# Side-chain substitutions in a minibinder against an amyloid-beta-like protein E1 domain

The target was the E1 domain of the amyloid-beta-like protein from Caenorhabditis elegans.

Target sequence: EKFIPMVAFSCGYRNQYMTEEGSWKTDDERYATCFSGKLDILKYCRKAYPSMNITNIVEYSHEVSISDWCREEGSPCKWTHSVRPYHCIDGEFHSEALQVPHDCQFSHVNSRDQCNDYQHWKDEAGKQCKTKKSKGNKDMIVRSFAVLEPCALDMFTGVEFVCCPN

Starting binder sequence: GSVLLDEQVPVRVQAANPREEERIAREIVRELKRNGFHAGISPHKDHYSIVPDRYTREVDRFLARFESERVRLVPRQ

A model of the two together, with the target as the first chain:
């Protein structure tokens, strides 16, 4: 069964990480990460998954509601927060092929001279879809996107994306 | 900018069965990406197509490398 290593943070609460059972687990150690740098997130991925070869991180595309957060002091562990976790990349970076429905268009933007973060490429995909028209001359929106090759920690050289009629 | 309908040329993967066609399609897309090309996958009820960003001469030559007696790649419109 496929396991996806992920870590999650909420300011003032102990970190959580994904287990092989598909549930979030609170870290036993006290961590408070109100201002985490990307290098700190990578280091935490390596702590949470010491048997893996974690090489990079990728911000998750949407918020996830996670329960049972513990305060830094430990108890109580009753809080629920919506956060954007980070995927811990084990080994070589691979993006899954995007699905392209019948009425949609597949495109990409990349340059080996560019190295930008996740948000930049998400916004770029949105801008690119806005410039396109469907077969029926309808406006297009982003259905899905994926960042391309990493060029630094949580930074990438481009984005591929699928535009579909609204 | 041009305001024309942009039709991509899907490439149908024909192999022994749909499971094998999916495996081959994903492998080809992975190899295309490793070589600087860009493509997605269009699943169908009983087969899979590869959808290159642009179907250029270079893409056509690259795809030919995967054809065999057991695997055919058929561009469609």

All structures here were predicted, and every verdict on binding was computed from their interfaces rather than measured.

## Design 1

Glu7Asp/Ala39Leu ranked lower than the starting binder, which remained the parent sequence. Binder position 7 made no persistent contact in either form. On the second strand, Ala39 had grazed the target's Phe106 and Glu160, whereas leucine grazed only Phe106. The binder's Gln8 also lost its packing against Phe106, a possible source of the decline.

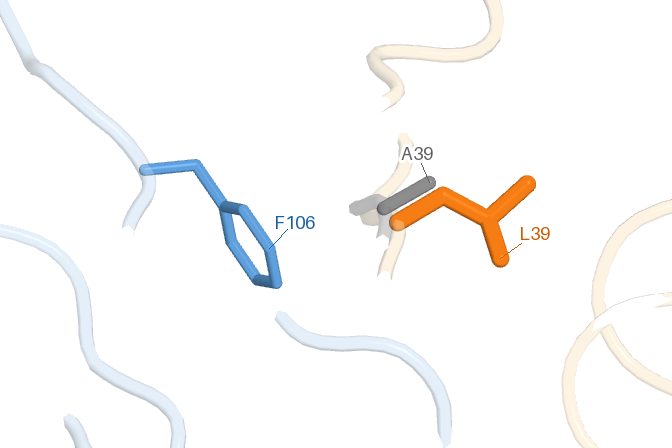
Ala39Leu beside target Phe106, with the old side chain in gray, the new one in orange and the target in blue. Each close-up shows one of several predicted models, with close polar atoms joined by dashes; only those that persist from model to model count as bonds in the text.

## Design 2

Asp6Gly/Asn17Asp/Glu20Asp was predicted to be neutral and was not retained. Glycine removed the packing of the binder's Asp6 against target Gln105, while positions 17 and 20 stayed out of contact. A new salt bridge from binder Arg26 to target Glu96 may have compensated, although binder Arg30 also approached the like charge of target Lys2.

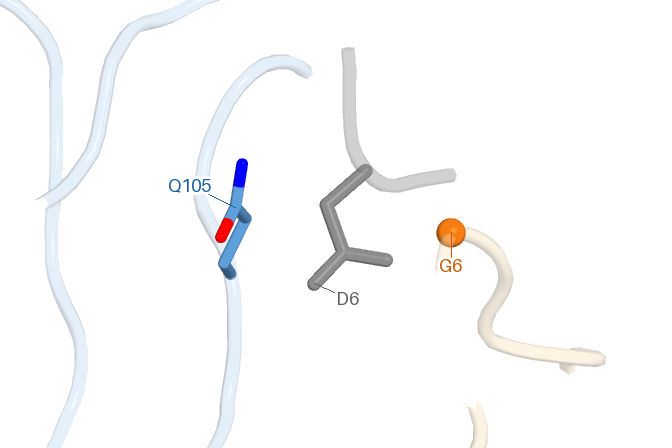
Asp6Gly beside target Gln105.

## Design 3

Gly40Ala/His44Glu/Asp53Glu was superior by the score and became the parent sequence. Where the binder's Gly40 had only skimmed the surface, the alanine methyl group rested against the target's hydrophobic Leu98 and Phe106. Binder Asp53 had already contacted Phe106 and hydrogen-bonded to target His108. Glutamate, a methylene longer, kept these interactions, added packing against target Ser107 and His108, and bonded to the His108 backbone. Position 44 made no lasting contact. Closer fit at positions 40 and 53 is a plausible explanation, but neither change was tested alone.

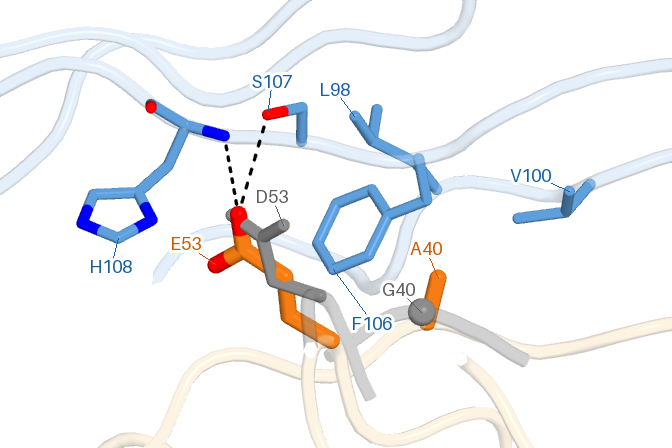
Asp53Glu and Gly40Ala with target Leu98, Val100, Phe106, Ser107 and His108.

## Design 4

Ala40Gly/Glu53Asp/Arg57Pro ranked level with the parent sequence, which was kept. The reversions surrendered the contacts just gained, and position 57 lay outside the interface. Meanwhile, binder Leu5 and Gln8 engaged target Gln105, and binder Arg26 paired with target Glu96. Either these contacts offset the loss, or Ala40 and Glu53 mattered less than design 3 suggested.

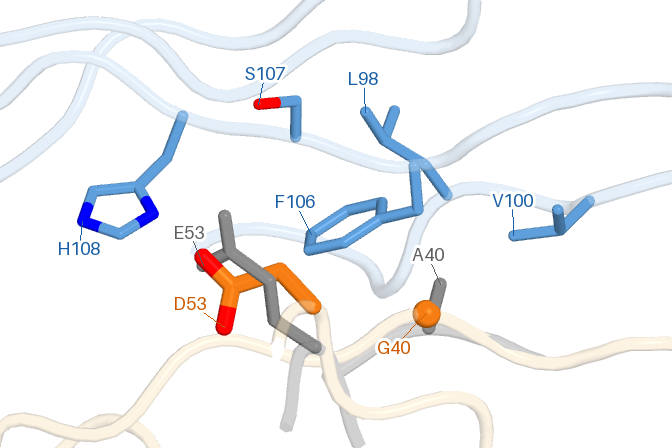
Glu53Asp and Ala40Gly with target Leu98, Phe106 and His108.

## Design 5

Gln8Ser/Ala39Gly/Glu53Asp was predicted to be deleterious and was dropped. The binder's Gln8 had lain against target Phe106 and hydrogen-bonded to its backbone; the shorter serine did neither. Aspartate lost the bond to the backbone of target His108, while Gly39, like alanine, made only glancing contact. Binder His38 also lost its Phe106 packing and its His108 hydrogen bond, suggesting a general loosening along this target strand.

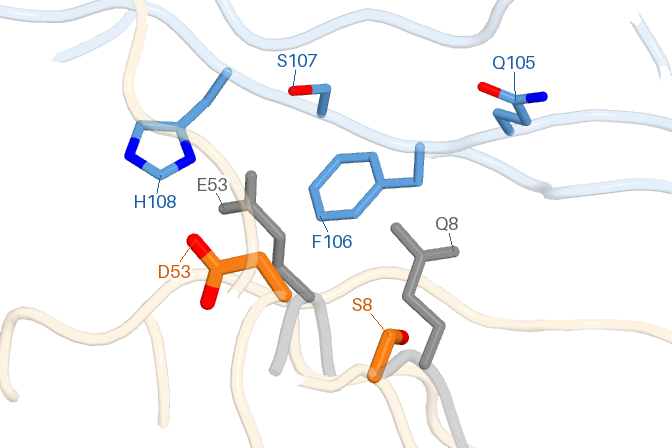
Glu53Asp and Gln8Ser with target Gln105, Phe106, Ser107 and His108.

## Design 6

Lys33Met/Ala40Trp/Glu53Val ranked far lower and was discarded. The binder could not be placed reliably, so only the former contacts offer clues. Methionine could not reproduce the salt bridge from Lys33 to target Glu160, nor valine the side-chain hydrogen bonds of Glu53. Tryptophan may also have been too large for the space beside target Leu98 and Phe106.

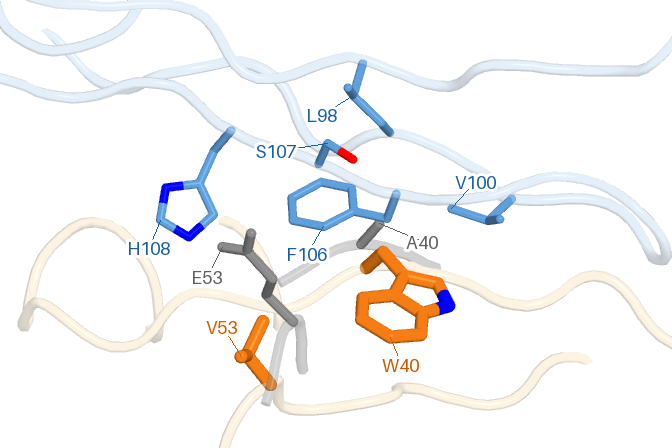
Glu53Val and Ala40Trp with target Leu98, Val100, Phe106 and His108.

## Design 7

With Arg34Tyr/Ala39Met the ranking was essentially unchanged, and the parent sequence stood. On the binder's first helix, tyrosine exchanged a salt bridge to target Glu92 for packing against Glu92 and His94. Met39 only brushed target Ala97 and Phe106. Amid other gains and losses, the salt bridge appeared replaceable, and a long, flexible residue at position 39 tolerable.

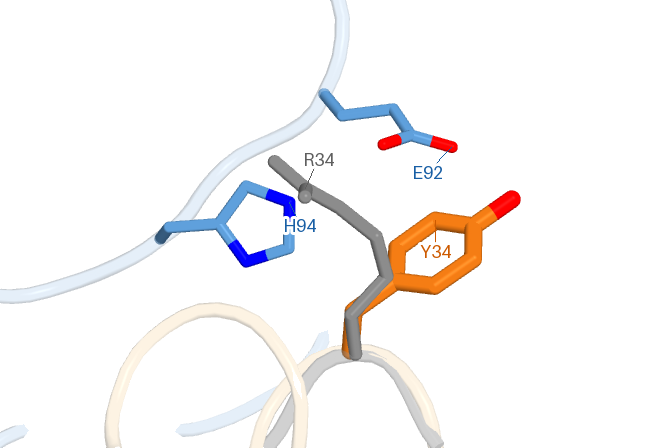
Arg34Tyr with target Glu92 and His94.

## Design 8

Ala39Ile/Ala40Leu/Glu53Asp was predicted to be strongly deleterious and was rejected. No dependable binding arrangement emerged. Because Asp53 had been tolerated in design 4, suspicion falls on the enlarged strand residues. Leucine may have crowded target Leu98 and Phe106, or branched isoleucine may have fitted poorly where methionine had been accepted.

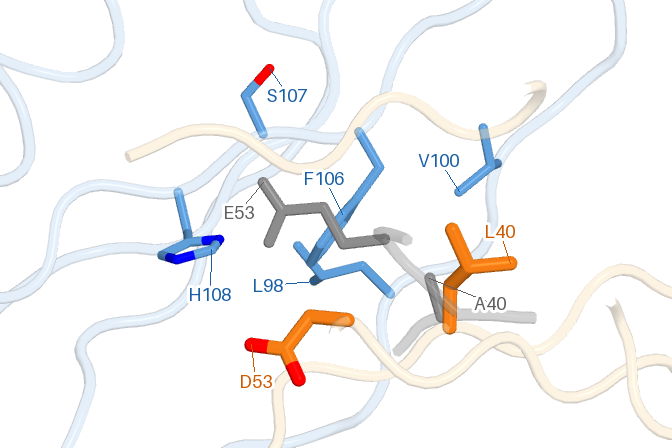
Ala40Leu and Glu53Asp with target Leu98, Val100, Phe106 and His108.

## Design 9

Pro18Val/Phe37Trp/Asp46Gly ranked slightly higher and was carried forward. None of these binder positions, one in the first helix and two in loops, touched the target consistently before or after substitution. The contacts do not explain the small gain.

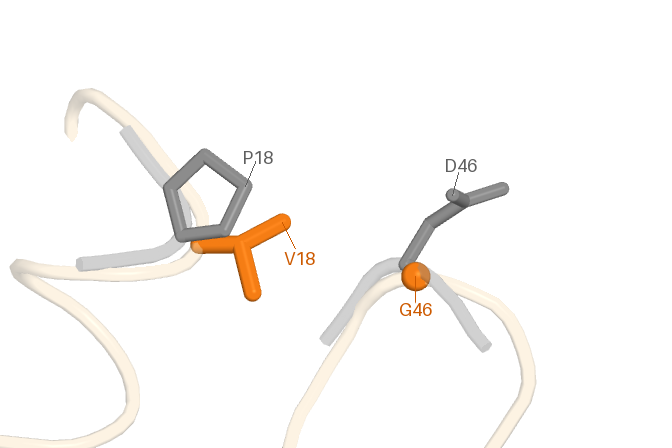
Pro18Val and Asp46Gly, with no target residue near enough to draw.

## Design 10

The single substitution Tyr48Trp was predicted to be beneficial and entered the parent sequence. Tyrosine on the binder's third strand had made no sustained contact, but tryptophan lay against target Gln99, and binder Ile41 gained contact with the same residue. The larger indole ring probably spanned a gap that tyrosine could not, offering a broad surface to the glutamine. Here the gain can be assigned to one substitution.

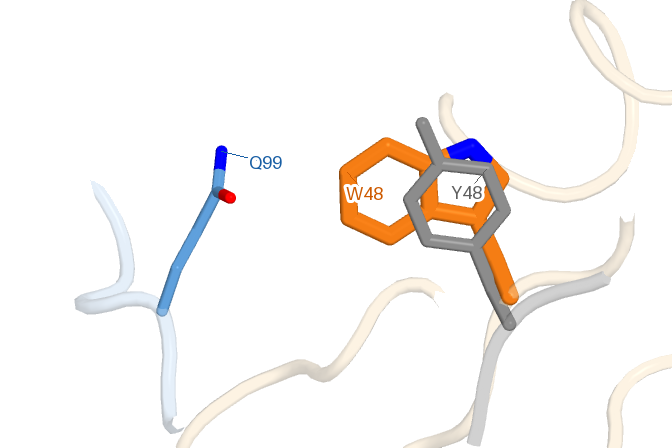
Tyr48Trp beside target Gln99.

## Design 11

Gln8Met/Val29Met/Lys33Tyr was markedly inferior by the score and was set aside. Met8 contacted target Val100, Gln105 and Phe106 but lacked glutamine's hydrogen bond to the backbone. Met29, like valine, met target Ala97. Tyr33 reached target Leu148 and hydrogen-bonded to Glu149, at the cost of the Glu160 salt bridge. Binder Ser42 and Glu53 also lost bonds to the target backbone. The added packing apparently could not replace these polar interactions.

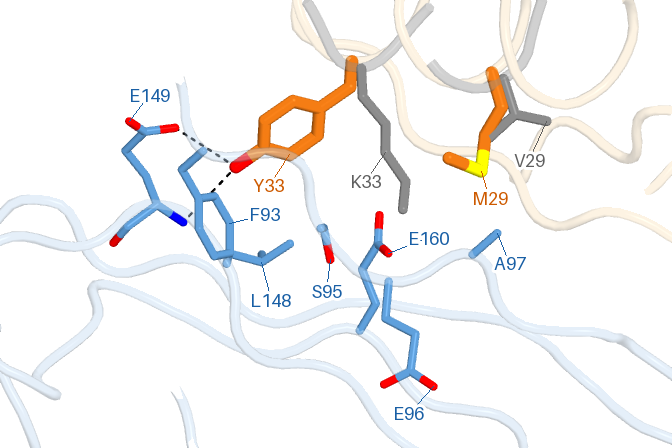
Lys33Tyr and Val29Met with target Ser95, Ala97, Leu148, Glu149 and Glu160.

## Design 12

Lys33Asn/His38Leu/Ile41Gly fell far below the parent sequence and was not kept. Its placement on the target was uncertain. Previously, Lys33 had paired with target Glu160, and His38 had nestled among target Phe106, His108 and Leu148. Ile41 had contacted target Ala97 and Gln99 while bonding, backbone to backbone, with Leu98 and Val100. Glycine can still form such bonds, but its flexibility may have destabilized the strand. The three effects cannot be separated.

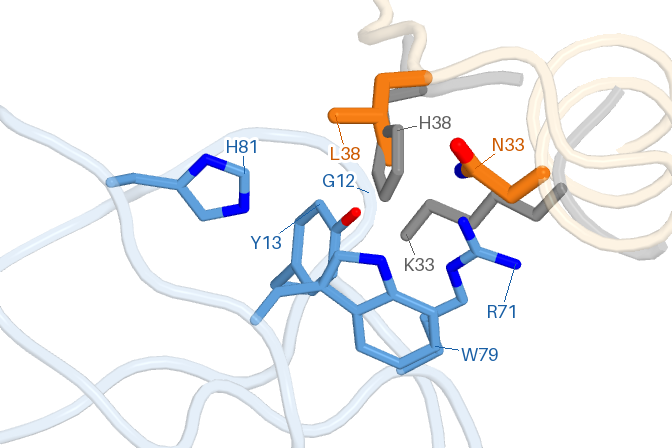
His38Leu and Lys33Asn, with the old binder overlaid on the new pose, near target Gly12, Tyr13, Arg71, Trp79 and His81.

## Design 13

Ala40Gly/Glu53Ala/Val71Ile was neutral by the score and was not adopted. Gly40 made only light contact, Ala53 kept just the packing against target Phe106, and position 71 stayed clear of the target. Binder Trp48 also lost contact with target Gln99. New contacts from binder Gln8 to target Cys104 and Gln105, and from binder Val51 to target Val100, may have balanced these losses.

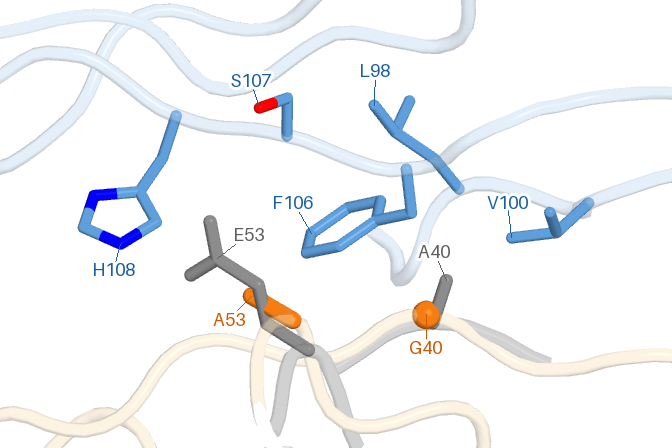
Glu53Ala and Ala40Gly with target Leu98, Val100, Phe106 and His108.

## Design 14

Glu53Ser/Arg54Glu made no appreciable difference to the ranking, leaving the parent sequence in place. Serine preserved contact with target Phe106 and a hydrogen bond to His108, while binder position 54 remained unengaged. The full reach of glutamate again seemed dispensable.

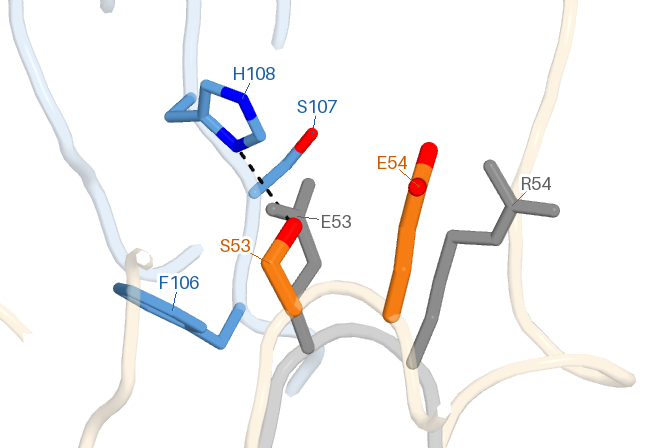
Glu53Ser and Arg54Glu with target Phe106, Ser107 and His108.

## Design 15

Gln8Ile was predicted to be neutral and was not carried forward. Isoleucine gave up both the packing and the hydrogen bond at target Phe106, while binder Arg26 gained a bond to the backbone of target Ala97. Loss of the Gln8 contacts alone was therefore unlikely to explain designs 5 and 11.

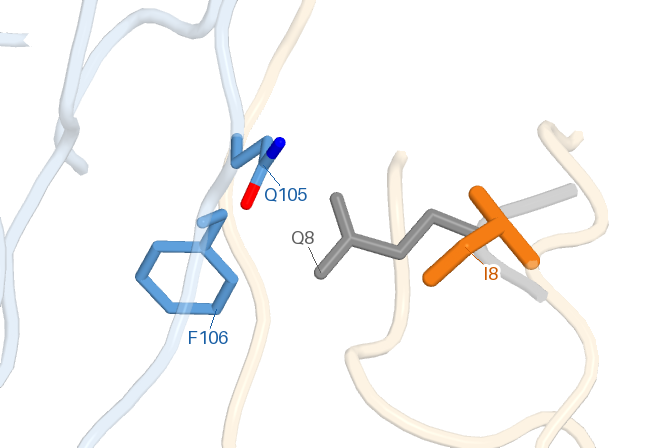
Gln8Ile with target Gln105 and Phe106.

## Design 16

Val71Ile/Arg76Leu was slightly superior by the score and became the parent sequence. Neither binder loop position engaged the target before or after, so the contacts offer no reason for the gain. Val71Ile had also appeared in the neutral design 13, but its companions there prevent crediting Arg76Leu alone.

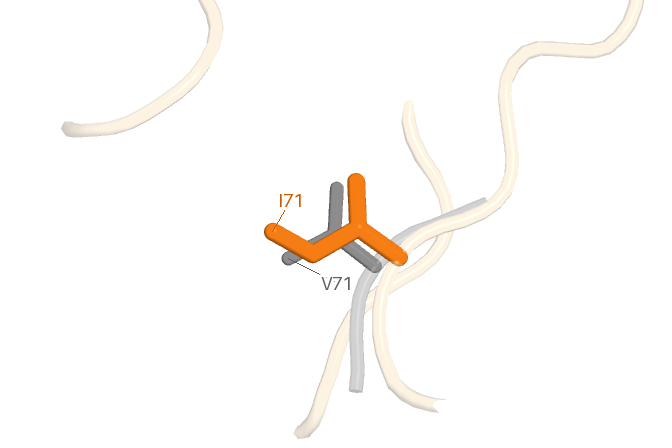
Val71Ile, with no target residue within drawing range.

## Design 17

Glu21Gln ranked alongside the parent sequence and was not retained. It removed a charge from the binder's first helix at a position outside the interface. The hydrogen bond from binder Lys33 to target Ser95 disappeared without evident penalty, suggesting that it contributed little.

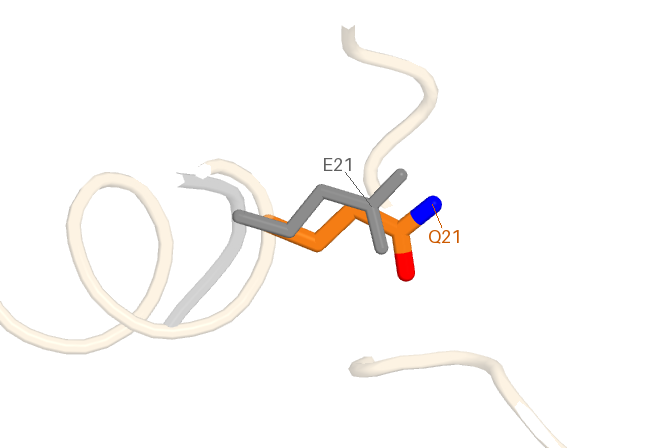
Glu21Gln, with no target residue close enough to show.

## Design 18

The predicted effect of Ala16Arg was neutral, and the parent sequence was unchanged. Neither residue made lasting contact with the target from this binder loop, which probably explains why added size and charge were tolerated.

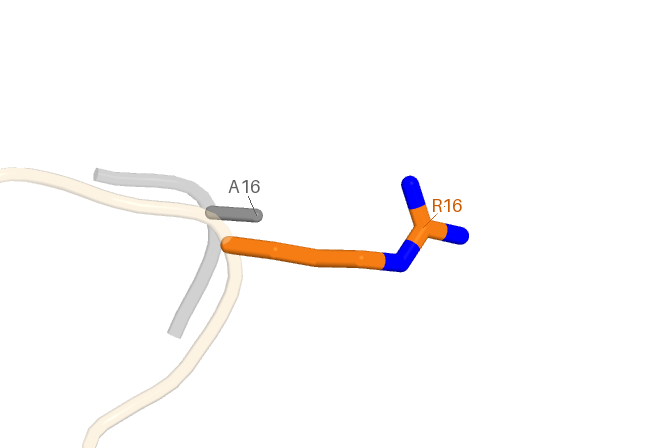
Ala16Arg, with no target residue near enough to appear.

## Design 19

His38Ser/Pro43Ser/Glu53Thr ranked lower and was rejected. Ser38 still touched target His108 and gained a hydrogen bond to Glu160, but lost histidine's bond to His108 and its packing against Phe106 and Leu148. Thr53 kept some packing without hydrogen bonds, and position 43 still grazed target Gln99. Binder Gln8, Ala40 and Ser42 lost contacts too. Since small residues at position 53 had been tolerated, loss of the His38 ring is a likely, though unproven, cause.

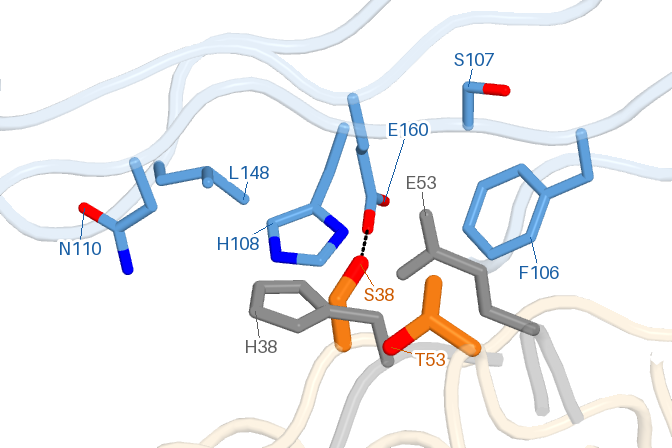
His38Ser and Glu53Thr with target Phe106, His108, Leu148 and Glu160.

## The final design

Design 16 was the best overall and ranked far higher than the starting binder, although its interface was predicted with only moderate confidence. It combined Gly40Ala/His44Glu/Asp53Glu, Pro18Val/Phe37Trp/Asp46Gly, Tyr48Trp and Val71Ile/Arg76Leu.

Final binder sequence: GSVLLDEQVPVRVQAANVREEERIAREIVRELKRNGWHAAISPEKGHWSIVPERYTREVDRFLARFESERIRLVPLQ

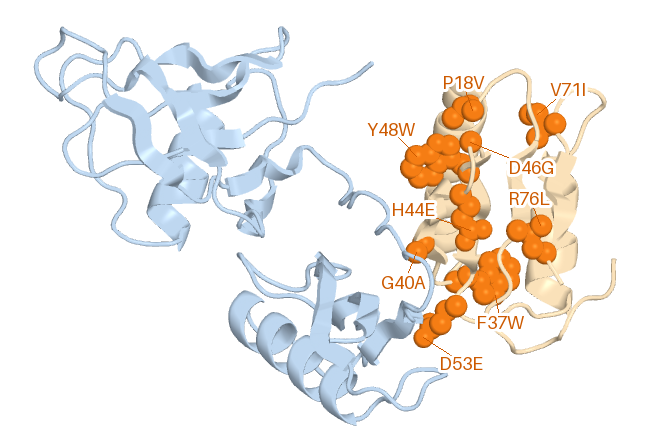
The final complex, with the target in pale blue, the binder in pale orange and side chains that differ from the start as orange spheres.

## What the predictions favor

The predictions favor a binder strand that pairs with the target backbone at Leu98 and Val100, with isoleucine at position 41 lying against target Ala97 and Gln99. Tryptophan at binder position 48, also against Gln99, was the only improvement isolated to one substitution. Position 40 appears to need a small residue beside target Leu98 and Phe106, with alanine making closer contact than glycine.

Around this strand, the best-ranked designs kept Lys33 opposite target Glu160 and the His38 ring among target Phe106, His108 and Leu148. Glutamate at binder position 53 engaged the target strand most fully, although aspartate, serine and alanine each appeared in neutral designs.

The predictions argue against bulky residues at binder position 40, glycine at 41, leucine or isoleucine at 39, and replacement of Lys33 or His38. Each of these cautions rests on designs in which several substitutions were made together.